# Fitting a nanobody to a mosquito glutathione S-transferase

The surface covered by this nanobody lies on the C-terminal domain of a glutathione S-transferase from Anopheles gambiae. It is built mostly from helices, which present aromatic and aliphatic side chains alongside charged ones, and it extends onto the domain's tail.

Target sequence: DDWENLMIDTVVDTVNDFRLKIAIVAYEPDDMVKEKKMVTLNNEVIPFYLTKLNVIAKENNGHLVLGKPTWADVYFAGILDYLNYLTKTNLLENFPNLQEVVQKVLDNENVKAYIAKRPITEV

Starting nanobody: EVQLVESGGGVVQPGGSLRLSCAASGFPDPPIFMYWYRQAAGIERELIAAIIGSRIKYYVDSVKGRFTISRDNSENTMYLQMNSLRAEDTGLYYCATDLVLLGGSFIDYWGQGTLVTVSS

Structure prediction before any mutation:
């Protein structure tokens, strides 16, 4: 329903905001500016988002919203390898509830089928 | 400019194999959602496989076990390994992607297609 869609959109916006904050630093062309931004990213931004999201995952029984599988889970799981590449770290190493979110997506064929059937505008 | 370019199509006998590639260029970030569709003559395009990120994979029943989708994030290239090809696999194969925008909306992009013909 519309309320559930709003809750999902809010979480996806949070995940997407996290991705963009990482990407802005990773693609900074000035090496000295990038180095300074990486310090803040690693020490403040990454812990802030992942700690918050890890608590959400615990409160939602291993999901990011609504206590059940949604495309927010799939989006988060789908960007993880990219974010690990950009940060050169294993971002979820110390976040077991987020590890569970990702593992449930990888193990659940029905969740993958749900997301893969999203409507696509014809060319 | 944003571009998806398919390659690897060709003519193959039943039971044979082909590997399709889809090169993505001009995107600000690597696309997260990537898809293979196919279109046989006189039929609407149908989704056959999807990959989300690098590890989340989906296949329709008619290709499951025979086709494998994969991607190389460092090169923005997606692949479709097609084994045990059948005559009904003949068609134009399209690569497609969704770019997710803030607020959950998205923009679809399509390649031009690569032709696969399975005939004896």
């Amino acid at each position: 329903d519309d309320w559930e869609n709003l809750m999902i959109d809010t979480v996806v916006d949070t995940v997407n905001d996290f991705r963009l904050k990482i990407a802005i630093v990773a693609y900074e062309p000035d090496d000295m500016v990038k180095e300074k931004k990486m310090v803040t990213l690693n020490n403040e931004v990454i812990p802030f988002y992942l700690t918050k999201l890890n608590v959400i995952a615990k409160e939602n029984n291993g999901h990011l919203v609504l206590g059940k599988p949604t495309w927010a889970d799939v989006y988060f799981a789908g960007i993880l390898d990219y974010l690990n590449y950009l940060t050169k770290t294993n971002l979820l190493e110390n976040f077991p509830n987020l590890q569970e979110v990702v593992q449930k997506v990888l193990d659940n064929e029905n969740v993958k089928a749900y997301i893969a059937k999203r409507p696509i505008t014809e060319v | 400019e944003v571009q998806l370019v398919e390659s690897g199509g060709g003519v193959v006998q039943p039971g044979g194999s082909l590997r399709l590639s889809c090169a993505a260029s001009g995107f600000p970030d690597p696309p997260i959602f990537m898809y293979w569709y196919r279109q046989a003559a006189g039929i609407e395009r149908e989704l056959i496989a999807a990959i989300i990120g690098s590890r989340i994979k989906y296949y329709v029943d008619s290709v499951k076990g025979r086709f494998t989708i994969s991607r190389d994030n460092s090169e923005n290239t997606m692949y479709l390994q097609m084994n045990s090809l059948r005559a009904e696999d003949t068609g134009l194969y399209y690569c497609a992607t969704d770019l997710v925008l803030l607020g959950g909306s998205f923009i679809d992009y399509w390649g031009q297609g690569t032709l696969v013909t399975v005939s004896s």

Every structure and outcome here was computed, and none was measured. Residues are numbered sequentially along each chain, without an antibody numbering scheme.

In the starting model, the binder's D29 formed a salt bridge with target R19, while binder S54 and R55 engaged target D81. The binder's I32, F33, I52 and V100 covered a hydrophobic patch made of target W71, V74, Y75 and I79. Each step applied mutations to the incumbent, the best nanobody so far.

## Step 1

I52L+G53P+L102V was computed to be strongly unfavorable. Binder I52 had rested against target V74 and I115, G53 had grazed target G78, and L102 had touched target N16. The variant had no reliable placement, leaving no new contacts to inspect. Proline may have restricted the CDR2 backbone, but its effect was not isolated.

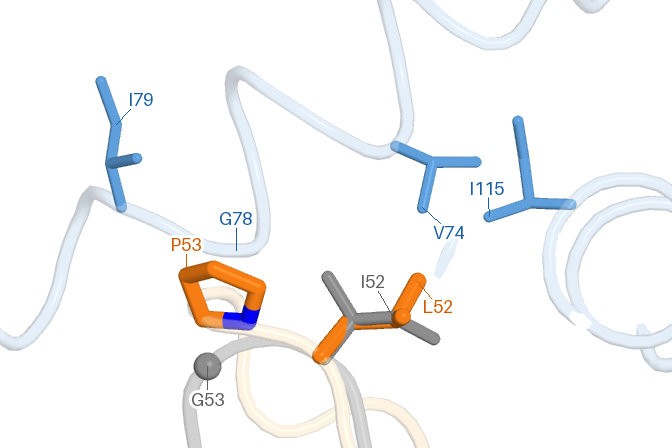
I52L and G53P are overlaid on the earlier pose, with old side chains gray, new ones orange, and target V74, G78, I79 and I115 blue. Here and below, any dashes link polar atoms that lie close in one sampled model; the text follows the consensus of the predictions, so the two can differ.

## Step 2

D29F+I56W+V100F also came out as strongly unfavorable, with no dependable binding mode. Phenylalanine could not replace the binder's salt bridge to target R19. The other rings may have been too bulky where binder I56 had met target A77, V105 and K112, and where V100 had met target W71 and Y75.

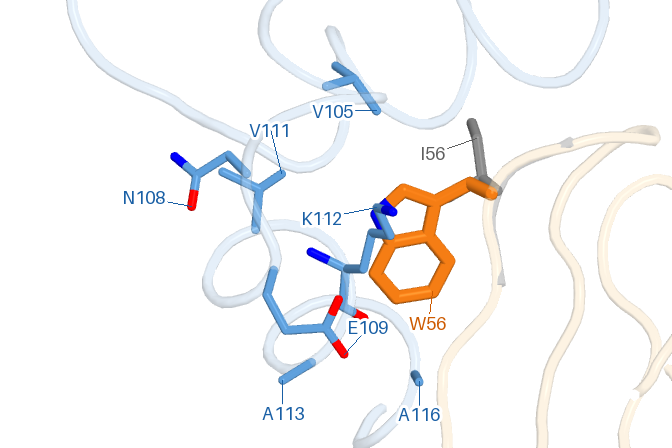
I56W is overlaid on the earlier pose near target V105, V111 and K112.

## Step 3

For I52L+S105R, the prediction was strongly unfavorable. Leucine reshaped the side chain facing target V74 and I115, and arginine replaced a CDR3 serine that had no stable partner. The nanobody could not be placed with confidence, so contacts offered no explanation.

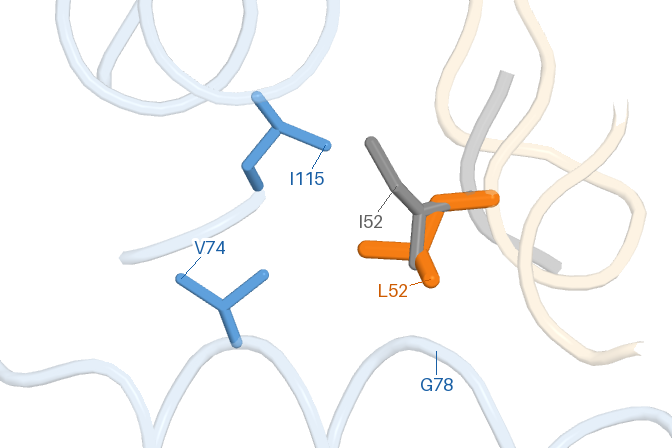
I52L is shown with target V74, G78 and I115.

## Step 4

D29E+I52L was computed to be strongly favorable and became the incumbent. The longer acid at binder position 29 kept the salt bridge to target R19 but let go of Y82. Binder L52 held on to target I115 and exchanged V74 for W71.

The nanobody also shifted: its F33 gained target G78 and I79, while its I32 moved from target Y75 and I79 to Y82. Since I52L had already appeared in losing variants, glutamate's extra reach may have helped accommodate the leucine, though neither mutation was tried alone.

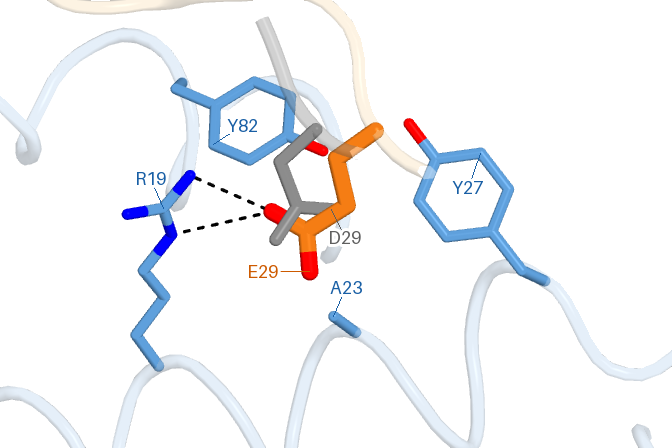
D29E is shown among target R19, A23, Y27 and Y82.

## Step 5

L52I+I107V+D108R was unfavorable in the calculation. Binder I52 returned to target V74, F33 lost target G78 and I79, and V107 preserved the contact with target V123. Binder D108 had formed a salt bridge to target R118 and a backbone hydrogen bond to T121; arginine kept only the packing on target I120. Either the charge reversal or the repacking could have been responsible.

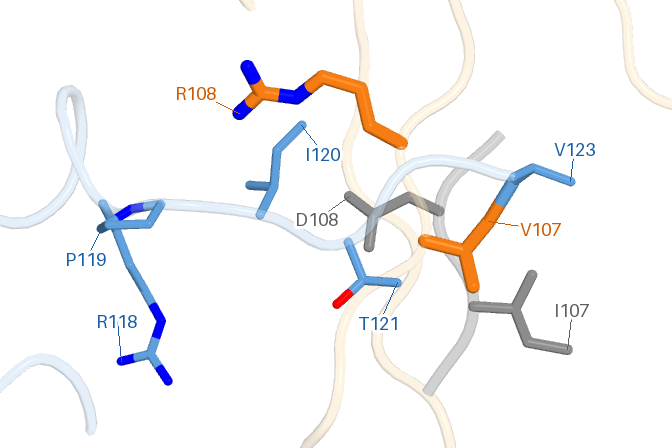
D108R and I107V appear beside target R118, I120, T121 and V123.

## Step 6

With P30A+F106P+D108S, the computed effect was strongly unfavorable. Binder A30 still touched target Y82. Proline at 106 gave up phenylalanine's packing on target V12 and N16 for a backbone hydrogen bond to T121, and serine at 108 lost the salt bridge to target R118. Removing a large ring and a charge pair together plausibly loosened CDR3.

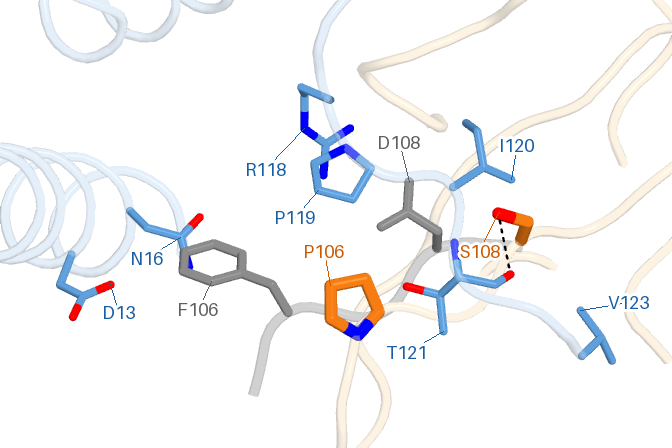
D108S and F106P are drawn with target N16, R118, I120 and T121.

## Step 7

S105R+D108Q was computed to be about neutral, so the incumbent stayed. Binder R105 reached the target's tail, lying against P119 and hydrogen bonding to T121 and the backbone of I120. Binder Q108 kept its contact with target I120 but lost the links to R118 and T121. The gains and losses seem to have roughly cancelled.

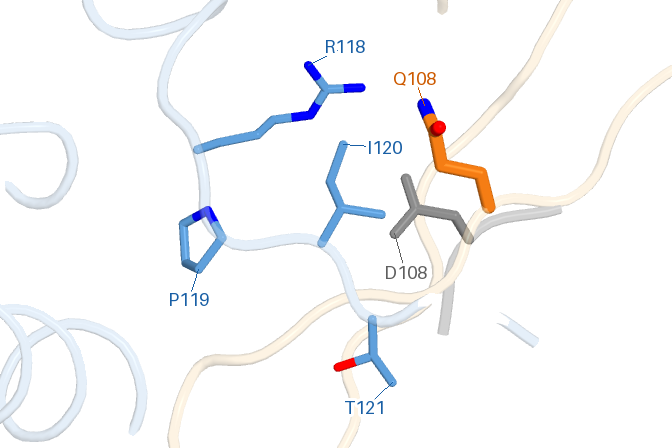
D108Q is shown against target R118, P119, I120 and T121.

## Step 8

L52F+S54D+D108Q gave a strongly unfavorable prediction. Binder F52 found room against target W71, V74 and I115, while Q108 only skimmed the tail. The clearest suspect was binder position 54, where a serine hydrogen bonded to target D81 gave way to a negative charge beside that same acid.

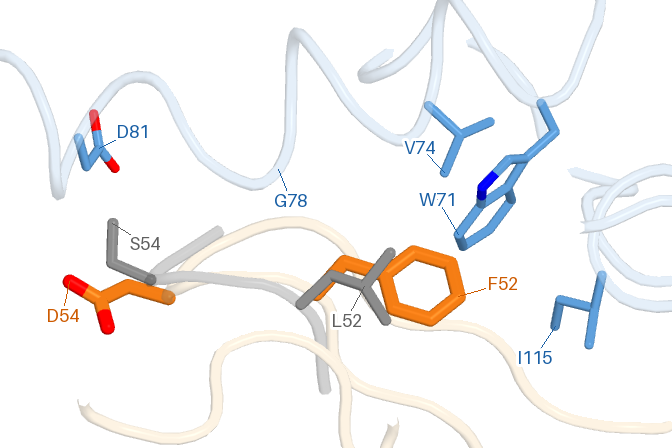
L52F and S54D appear with target W71, V74, D81 and I115.

## Step 9

R55K+I56L+D108Y was computed to be strongly unfavorable. Binder R55 had paired with target D81 and leaned on L106, whereas lysine touched D81 without a salt bridge. Tyrosine at 108 lost the charge pairing with target R118. Binder L56 added target G78 and V105 to its neighbours, but more packing there did not rescue the combination.

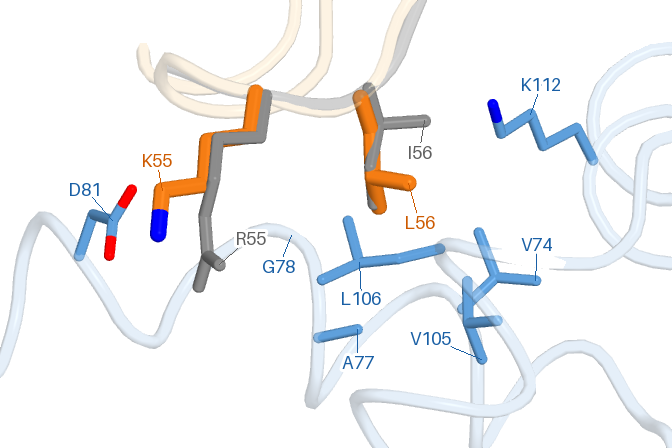
I56L and R55K are shown near target A77, D81, V105 and L106.

## Step 10

P30A+K57A was strongly unfavorable as modelled. Binder A30 stayed on target Y82 and added a backbone hydrogen bond to Y27, and binder position 57 hardly met the target before or after. Those local contacts explained little. However, the pose shifted and binder F33 left target G78 and I79, suggesting that proline's rigidity may have helped position CDR1.

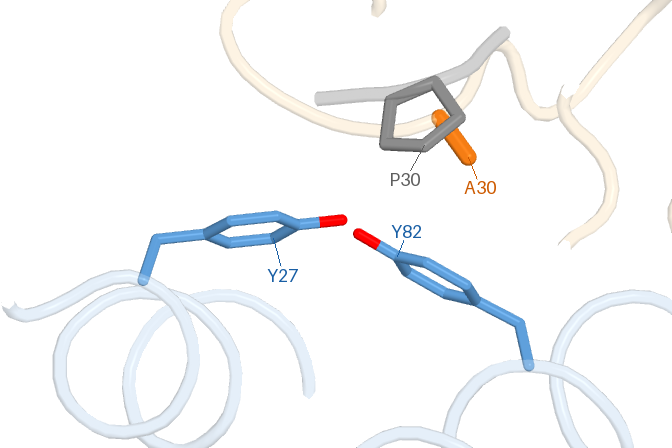
P30A is drawn beside target Y27 and Y82.

## Step 11

For E29D+S105R+I107V, the computed result was strongly unfavorable. The mutations shortened the binder side chains facing target R19 and V123 and added a charge in CDR3, and no trustworthy pose emerged. As in steps 1 and 3, the binder carried D29 together with L52, which hinted that this leucine needed the longer acid.

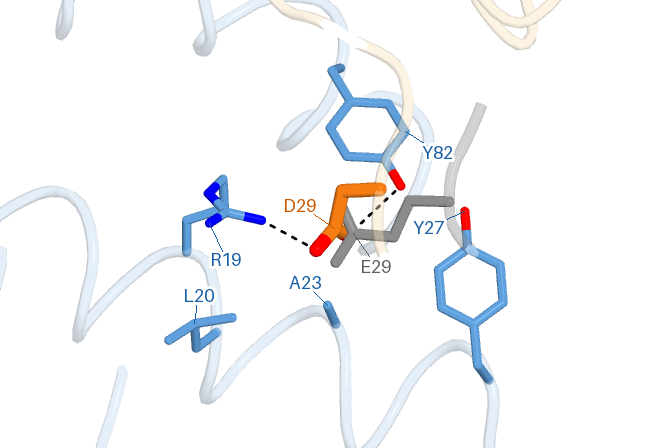
E29D is shown with target R19, A23, Y27 and Y82.

## Step 12

V100L+L101G was predicted to be strongly unfavorable. Binder V100 had rested on target N16 and R19, but leucine found no lasting contact. Binder position 101 went from brushing target L20 to brushing W71 and R118. The nanobody moved, and its F33 lost target G78 and I79, so a changed CDR3 shape may have disturbed the neighbouring loop.

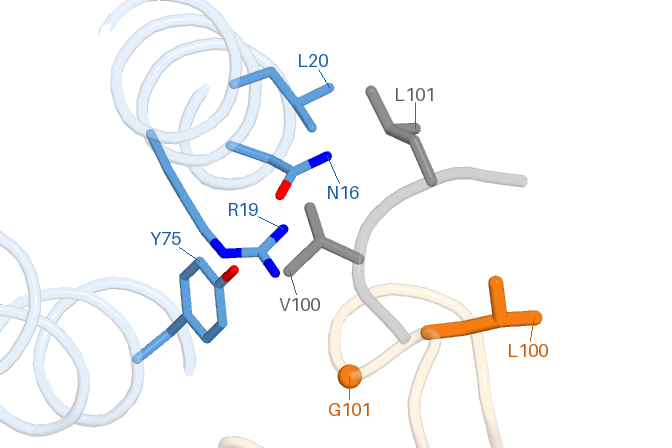
V100L and L101G appear with target N16, R19, L20 and Y75.

## Step 13

E29Y+S54G proved strongly unfavorable in the calculation. It removed both the acid that paired with target R19 and the hydroxyl that bonded to target D81. Losing these polar anchors was a plausible cause, though the variant's placement was too uncertain to check.

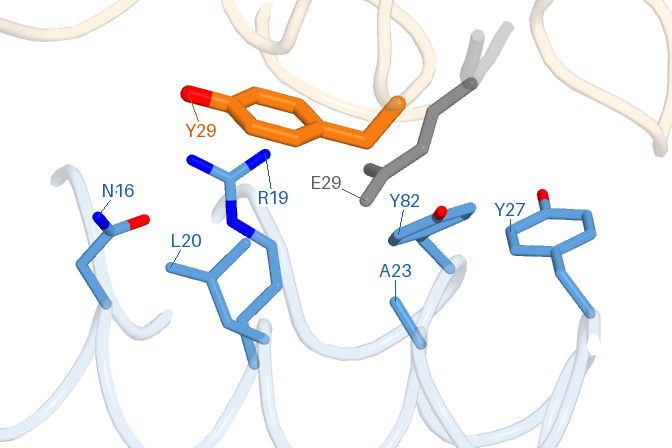
E29Y is drawn among target R19, A23, Y27 and Y82.

## Step 14

V100P+S105R+D108Q was computed to be favorable, and all three mutations joined the incumbent. Binder R105 made the tail contacts seen in step 7 and added a salt bridge to target D9. Binder P100 only brushed target N16 and R19, where valine had packed, and Q108 gave up the salt bridge to target R118.

This variant differed from the neutral one in step 7 only by V100P, so proline made the difference in that background. Because it touched so little, it probably acted by shaping CDR3.

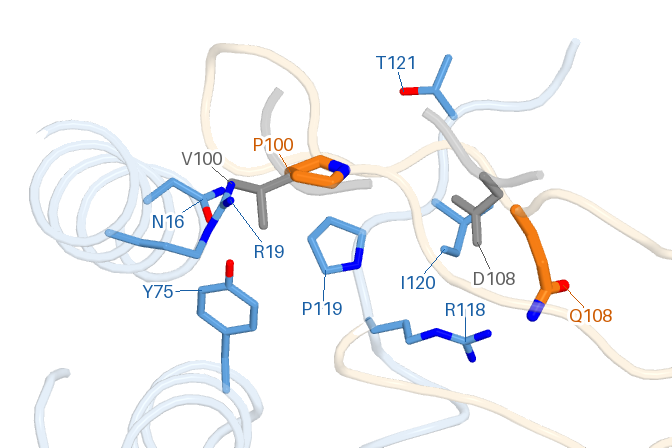
D108Q and V100P are shown with target N16, R19, R118 and I120.

## Step 15

R55K+I56L had an unfavorable computed effect. As in step 9, lysine lost the salt bridge to target D81 and the packing on L106. Binder L56 kept target A77 and L106 but lost V105 and V111. New hydrogen bonds from the CDR2 backbone to target G78 and D81 apparently did not compensate.

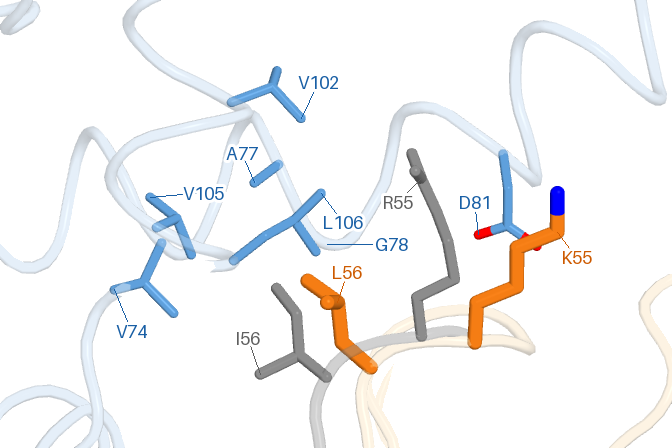
I56L and R55K appear beside target A77, D81, V105 and L106.

## Step 16

G53N+G104I+F106M was computed to be strongly unfavorable. Binder N53 gained hydrogen bonds to the target backbone at A77 and G78, but neighbouring S54 lost its bond to target D81. Isoleucine at 104 lost glycine's backbone bond to target D13. Binder F106 had nestled among target V12, W71, Y75 and P119 while pairing its backbone with the tail; methionine kept only Y75. The CDR3 losses were a likely cause.

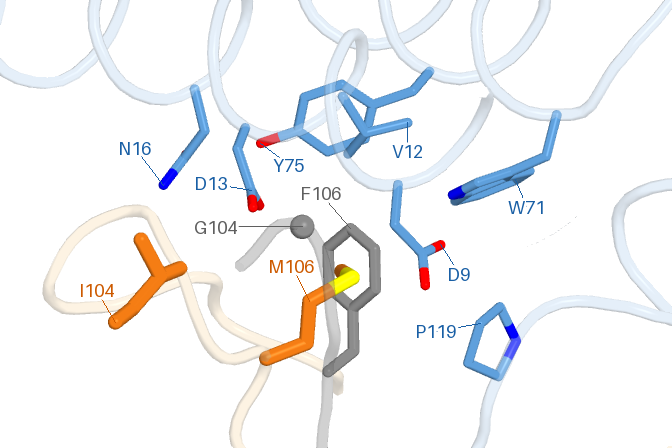
F106M and G104I are drawn with target V12, D13, W71, Y75 and P119.

## The resulting design

The best design came from step 14 and carried D29E+I52L+V100P+S105R+D108Q. Together these mutations were computed to be strongly favorable relative to the start, and the interface was predicted with confidence.

Final nanobody: EVQLVESGGGVVQPGGSLRLSCAASGFPEPPIFMYWYRQAAGIERELIAAILGSRIKYYVDSVKGRFTISRDNSENTMYLQMNSLRAEDTGLYYCATDLPLLGGRFIQYWGQGTLVTVSS

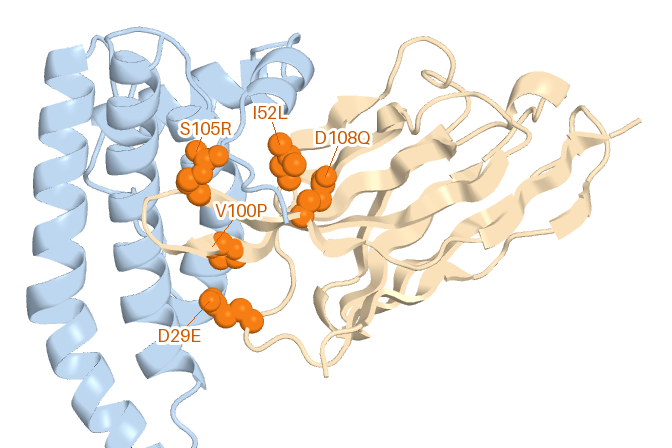
The final complex shows the target in pale blue and the binder in pale orange, with side chains changed from the start as orange spheres.

## What this target wants

The predictions favor a hydrophobic centre bordered by matched charges. In the final model, binder F33 and F106 laid aromatic rings on target W71 and Y75, while the aliphatic I32, L52 and I56 covered nearby helical surface. Around them, binder E29 paired with target R19, D98 with target R118, and R55 with target D81, which also took a hydrogen bond from binder S54.

In CDR3, they favor proline at 100 in the company of R105, which linked target D9 to the tail, and Q108. The binder's glycines at 103 and 104 offered their backbone to target D13.

The predictions argue against aromatics at binder position 29, the shorter D29 alongside L52, an acid facing target D81, and R55K+I56L. Variants replacing binder P30, G53 or F106 also fared poorly. These mutations all came in groups, so the evidence is firmer for the combinations than for any single position.